Designing a minibinder against a Fromanvirus helix-turn-helix protein

The target is a helix-turn-helix DNA-binding domain protein from Fromanvirus, a genus of phages that infect mycobacteria. The binder is an 88-residue minibinder whose three helices all contribute to the interface. Both structures and outcomes here are computed, not measured: a structure prediction model's interface score is the basis for judging each sequence change, so whether any design really binds is unknown.

Target sequence: MKVEKDVYGGWTIEMVWGDDLQGGPVTLTVRPTDPDNPPRGGISQTVLREINFTEAASSVRTVSSLYEGWEETLRSLSESSRLTDDYLTVLSAVYSDFTSKGGKKPLEHLQEITGKSNAAVKSHLWQATRRGLLARSPGRRSGSLTAKGEGILFELKLDK

The site combines two helical stretches of the target, roughly E50 to L66 and A147 to D159, with a strand at E4 to Y8. Its greasy part includes V63, L66, F154 and L158. Around that lie many acids, among them E4, D6, E50, E55, E150, E155 and D159, with a few lysines such as K5, K148 and K157.

Starting binder: SETLEELIREARRELEENKGNEKSKEEKKANEFFILLLVFLSELKDVPEEEYEAMIEVAERIFKRASKKSKNSKAVRLLKEIFKKVEQ

This is the structural model for those sequences.
Amino acid sequence: MKVEKDVYGGWTIEMVWGDDLQGGPVTLTVRPTDPDNPPRGGISQTVLREINFTEAASSVRTVSSLYEGWEETLRSLSESSRLTDDYLTVLSAVYSDFTSKGGKKPLEHLQEITGKSNAAVKSHLWQATRRGLLARSPGRRSGSLTAKGEGILFELKLDK
Amino acid sequence: SETLEELIREARRELEENKGNEKSKEEKKANEFFILLLVFLSELKDVPEEEYEAMIEVAERIFKRASKKSKNSKAVRLLKEIFKKVEQ
């Protein structure tokens, strides 16, 4: 399940895909960006015509790609005993990527990469949440990191 | 003249319309970073206010690094306008 949000004309547009990003979203929600000040006249055909499902799906794929390809970096960062923000962010990104692709037993997947115990991996994911790197609830676009976590991941990607 | 949301939309459209027209890996990577950057900036309303300026600084660093590799002058110009709006 992948989510994209867009903003147009005082409206927030939320699109949710099932497994198939080649088609349109399975859910479309249009609501006022500011609930206390909805645009006059309500939702218009002009707003609807500005929604582009192909562009939104492309953006979802691009954001999802930020989460891909971190397994070797995670392995390297796991060699230190320090719980750095980089380690916790990359751990959370690999977790999120694996689960978003239907991976089963994500904690075992992380254990195989990090060489750490089940309890350690659970504790580290909890620490990522406490440091504001990993989101507590699903519902952000295509990833489970917070904006802070995504910023760290983004800077790491620039360094590659 | 344009709102922040309108600028973000125009920049996303420009980048999506030019996707696949990149002539090098560096251009393609820069365009992907610009799309990611626009998504990141659209999330600023969801961060705690005390983290807001730090997130803008991260976004600016990313923009400056990606801009050195981009040949899409329209996208660069639009992103510069977006940062001016965000900093107001």

In the starting model, binder helix 1 sets arginines R9, R12 and R13 against the target's acids. Helix 2 lays F33, L36, L37 and F40 over the greasy part, and helix 3 adds I62 beside R61 and R65. This design is the first current lead.

The first variant carries three mutations, E32D and F40Y in helix 2 and V58T in helix 3. It scores above the starting design in predicted affinity and becomes the current lead. F40 packs against the target's A147 and G151; Y40 keeps that packing and adds an H-bond to the backbone of A147. T58 still touches E155 and also reaches G151, while position 32 makes only slight contact with T62 either way. The tyrosine's extra polar group may help, but the three mutations are not separated.

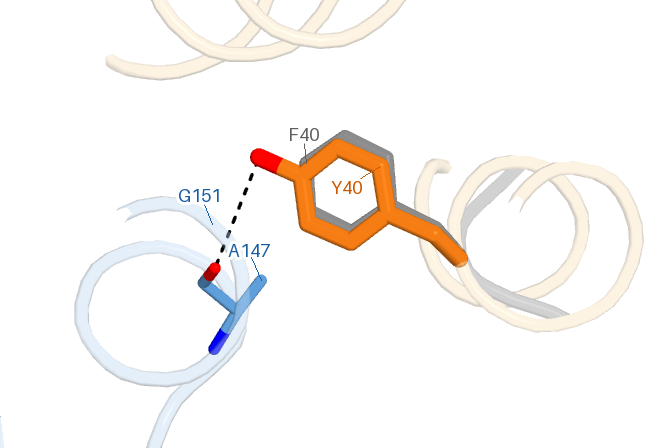
F40Y on the binder, with the old side chain in gray, the new one in orange and target residues A147 and G151 in blue. Throughout, dashed lines are the polar contacts of just the one model drawn; the text counts only contacts that most of the models share.

Next come E16N in helix 1 with F33Q and L37M in helix 2. Predicted affinity decreases, and the current lead stays. N16 keeps the contacts E16 had, packing on E55 and H-bonding to S58. The losses are in helix 2: F33 packs on F154, K157 and L158, whereas Q33 only grazes L158, and M37 no longer holds L37's contact with F154. Losing greasy contact with F154 is a likely reason, though the variant cannot say which mutation costs most.

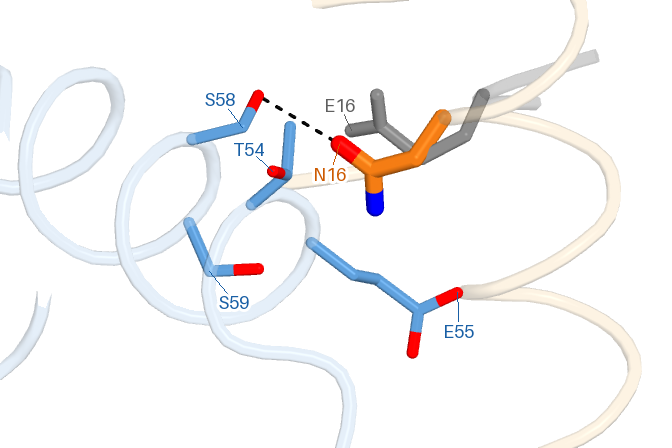
E16N on the binder, with target residues T54, E55, S58 and S59.

Another variant combines E16D in helix 1 with K29R and I35V in helix 2. It scores level with the current lead, which is kept. D16 still packs on E55 but loses the H-bond to S58, and its negative charge sits near that glutamate. R29 H-bonds to the backbone of K157 as well as K160, and V35 keeps T62 but gives up S59. These are conservative swaps with small gains and losses, which may explain the flat result.

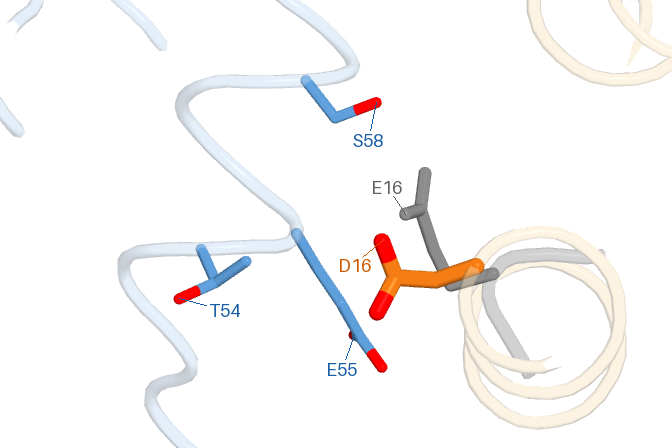
E16D on the binder, with target residues T54, E55 and S58.

R61A is tested alone, in helix 3. The variant ranks worse, so R61 stays. In the current lead R61 forms a salt bridge with the target's E155; A61 has no steady contact, and neighboring I62 also stops packing on E155. Since this is a single mutation, the drop belongs to it, and the lost charge pairing is the probable cause.

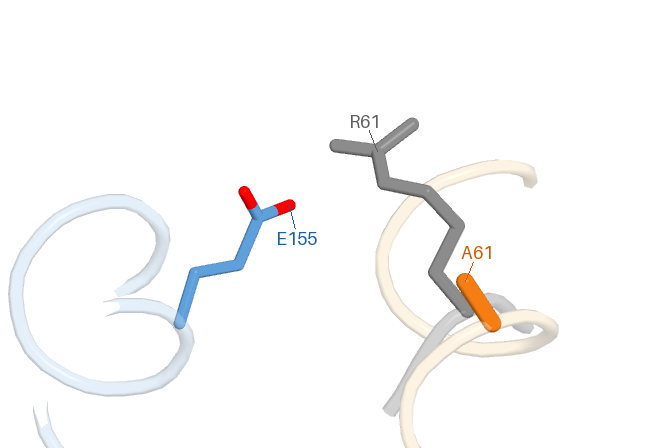
R61A on the binder, with target residue E155.

D32Y, in helix 2, is also tested alone. Predicted affinity increases, and Y32 is carried forward. D32 hardly reaches the target, while Y32 packs on T62 and K157, H-bonds to S65 and H-bonds to the backbone of L66. A large aromatic side chain with a polar end seems to suit this spot, which offers both surface and polar partners.

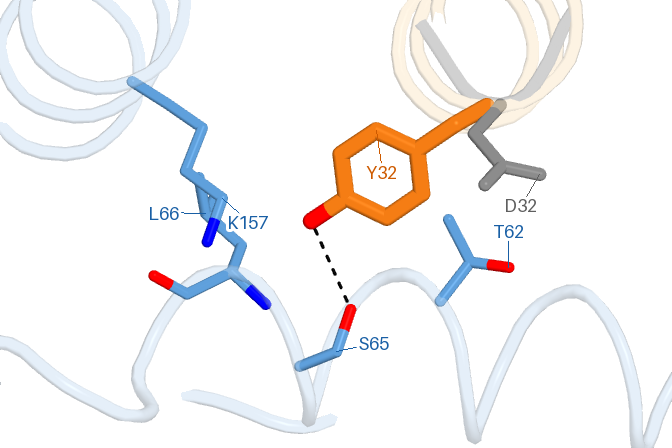
D32Y on the binder, with target residues T62, S65, L66 and K157.

A66I then changes a helix 3 position with no steady contact. Predicted affinity is higher than the current lead's, and I66 is kept. The isoleucine now packs on the target's F154. A few contacts elsewhere fade, including E5 on V7, but added greasy contact with an aromatic residue plausibly outweighs them.

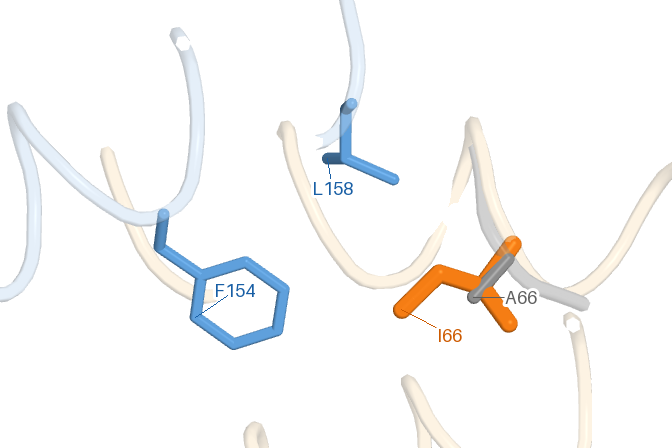
A66I on the binder, with target residues F154 and L158.

A triple variant has E16T in helix 1, L36K in helix 2 and R65M in helix 3. It ranks far worse, and the current lead stands. The model gives no reliable placement for this variant, so its new contacts cannot be read. What is at stake is clear from the current lead: E16 H-bonds to S58, L36 packs on T62, L66 and F154, and R65 packs on L158 and pairs with D159. Putting a charge at 36 and removing one at 65 may both hurt, but their shares are unknown.

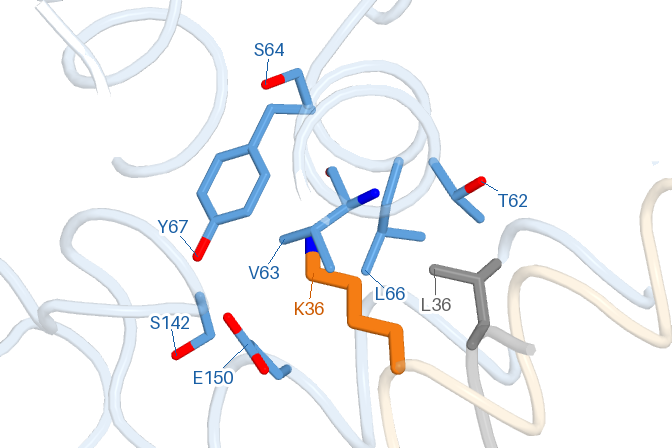
L36K on the binder, laid onto the earlier design's pose, with target residues T62, V63, S64, L66, Y67, S142 and E150.

The following variant joins K19F in helix 1, S42D in helix 2 and R61F in helix 3. It scores far below the current lead, which is unchanged. D42 does form a salt bridge with the target's R141, where S42 had an H-bond. However, F19 loses K19's H-bond to S58, and F61 loses R61's salt bridge with E155. Trading two positive side chains for greasy ones beside an acidic, polar surface is a reasonable suspect, though the trio stays unresolved.

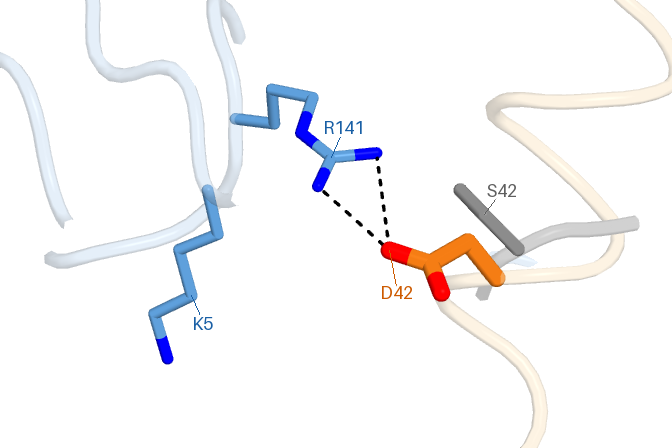
S42D on the binder, with target residues K5 and R141.

F33Y is tried alone in helix 2. Predicted affinity is essentially unchanged, and F33 remains in the current lead. Y33 packs on the same three target residues, F154, K157 and L158. Both side chains are aromatic and of similar size, which fits the even result.

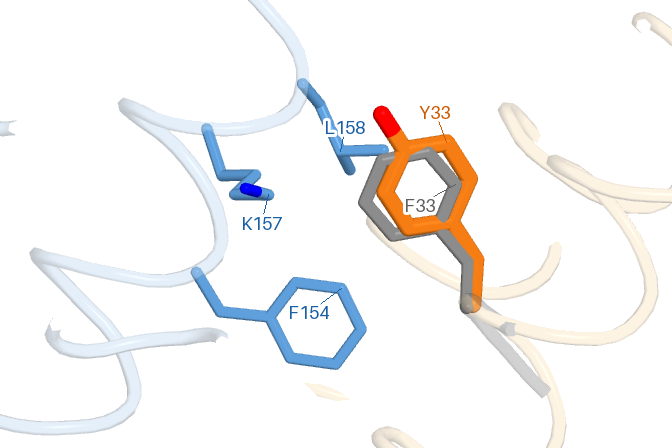
F33Y on the binder, with target residues F154, K157 and L158.

N18S in helix 1 is combined with L36K and S42G in helix 2. Predicted affinity is far lower, and none of the three is kept. K36 still packs on T62 and F154 and picks up H-bonds to S65 and the backbone of T62, but it loses L66. G42 drops the H-bond to R141, while position 18 has no steady contact before or after. A charged lysine in a greasy patch is a likely burden, even with new H-bonds, but the mutations are not isolated.

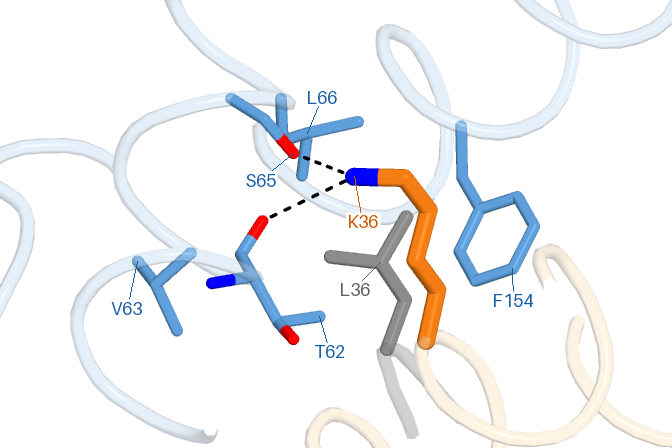
L36K on the binder, with target residues T62, V63, S65, L66 and F154.

L36F tests that same helix 2 position alone. The variant scores below the current lead, so L36 stays. On paper F36 does well, holding T62, L66 and F154 and adding V63, while Y32 loses its packing on S65. The contacts do not fully explain the drop; perhaps the bulkier ring fits less well than leucine.

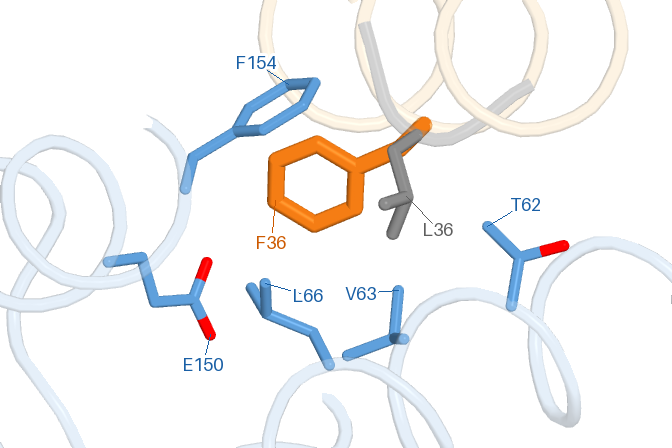
L36F on the binder, with target residues T62, V63, L66, E150 and F154.

E5Y in helix 1, L36Y in helix 2 and I62K in helix 3 come together. This variant ranks far worse, and the current lead holds. Y5 gains packing on V7, and Y36 gains V63 and an H-bond to E150 but loses T62. K62 keeps F154 and reaches G151, yet gives up E155 and L158. Swapping a greasy isoleucine for a charged lysine next to F154 may contribute, but the blame cannot be divided.

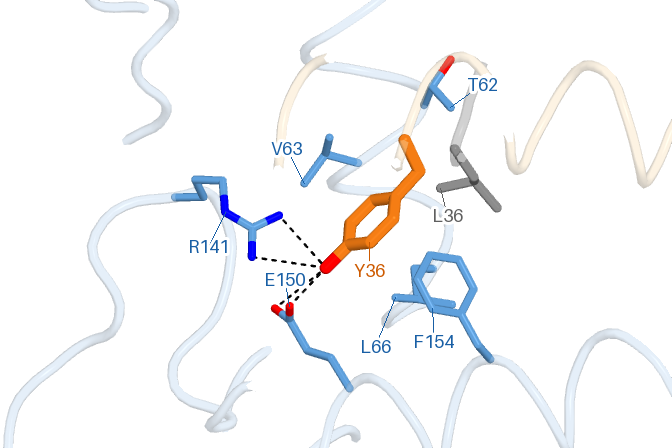
L36Y on the binder, with target residues T62, V63, L66, R141, E150 and F154.

I62Q isolates a change at that helix 3 position. Predicted affinity is lower, and I62 is retained. Q62 still packs on F154 and L158 and H-bonds to E155, so the contact is not lost outright. The simplest inference is that a polar side chain suits these greasy neighbors less than isoleucine does.

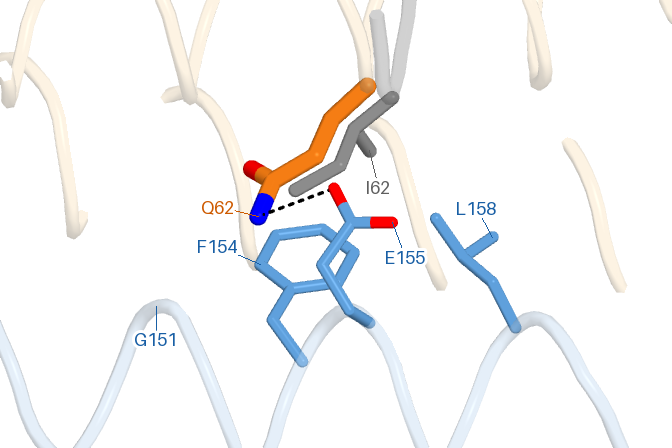
I62Q on the binder, with target residues G151, F154, E155 and L158.

R12E in helix 1, Y40K in helix 2 and R61Q in helix 3 form another triple. It falls far below the current lead in predicted affinity, and all three are dropped. Again the model offers no trustworthy placement. In the current lead, R12 pairs with the target's E4, Y40 packs on A147, E150 and G151, and R61 pairs with E155. Turning R12 into an acid facing E4 should repel, one possible contributor among three.

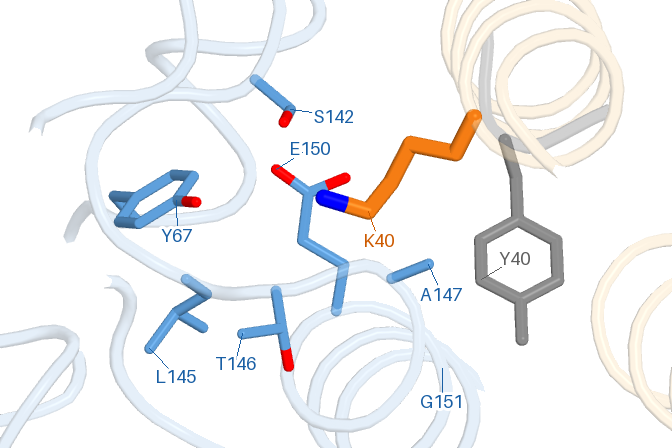
Y40K on the binder, laid onto the earlier design's pose, with target residues Y67, S142, L145, T146, A147, E150 and G151.

F33Y returns, now with E43S in helix 2 and M55L in helix 3. Predicted affinity rises, and all three mutations enter the current lead. Y33 packs on K157 and L158. S43 removes a negative charge that sat near the target's E150, and L55 keeps A147 while adding K148. Because F33Y alone made no real difference, the gain more likely involves E43S, M55L or the combination; relief of like-charge repulsion at 43 is one plausible reason.

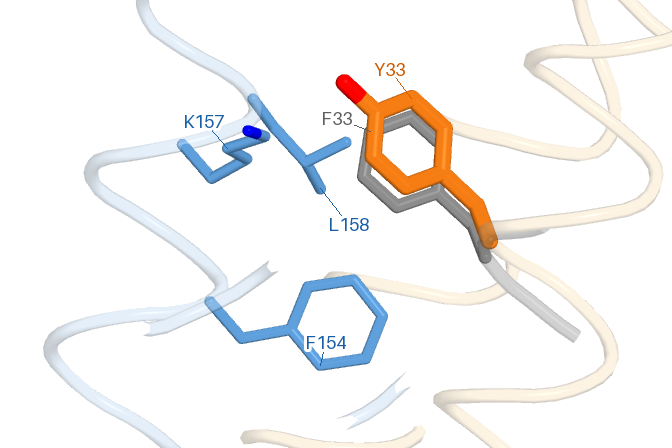
F33Y on the binder, with target residues F154, K157 and L158.

Helix 1 then takes E5Q, R13Y and E16F together. The variant ranks better than the current lead and replaces it. Position 5 has no steady contact before or after. R13 has none in the current lead, whereas Y13 packs on N52 and E55 and H-bonds to D6 and the backbone of E50. F16 gives up E16's H-bond to S58 but packs on T54, E55 and S58. R9 also regains its salt bridge with D6. The two new aromatic side chains probably help by covering more surface, though their shares are not separated.

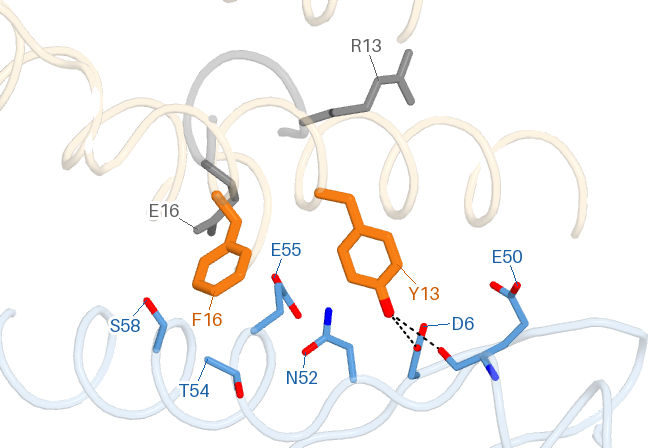
E16F and R13Y on the binder, with target residues D6, E50, N52, T54, E55 and S58.

That variant is the overall best, with a predicted affinity far higher than the starting design's and a confidently modelled interface.

Final binder: SETLQELIREARYELFENKGNEKSKEEKKANYYFILLLVYLSSLKDVPEEEYEALIETAERIFKRISKKSKNSKAVRLLKEIFKKVEQ

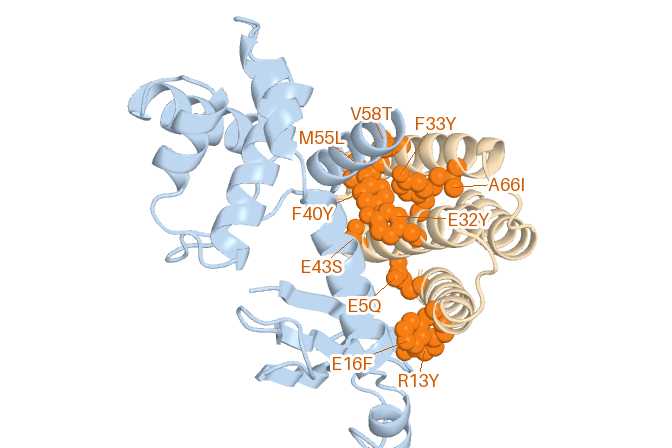
The whole final complex, with the target in pale blue, the binder in pale orange and the side chains that differ from the start as orange spheres.

What does this target want from a binder? The predictions favor a greasy center in helices 2 and 3, facing T62, V63, L66, F154 and L158. Position 36 favors leucine: phenylalanine alone ranks worse, and tyrosine and lysine appear only in variants that rank far worse. Position 62 favors isoleucine over glutamine, and lysine there also sits in a poor combination. Isoleucine at 66 helps on its own.

Aromatic side chains with a polar end suit the edges. Tyrosine at 32 helps by itself, and at 33 it does as well as phenylalanine. Tyrosine at 40 and 13 and phenylalanine at 16 arrive in improved variants, so their individual value is likely but unproven.

The target's acids call for positive partners. R61, facing E155, has the clearest support, since alanine alone lowers predicted affinity. R9, R12 and R65 make similar pairings in the final model, but none is tested alone. Things to avoid are charged or polar side chains in the greasy center, loss of the arginine at 61 and, more tentatively, binder acids close to the target's own. New contacts are not enough by themselves: several variants gain H-bonds or packing and still rank worse.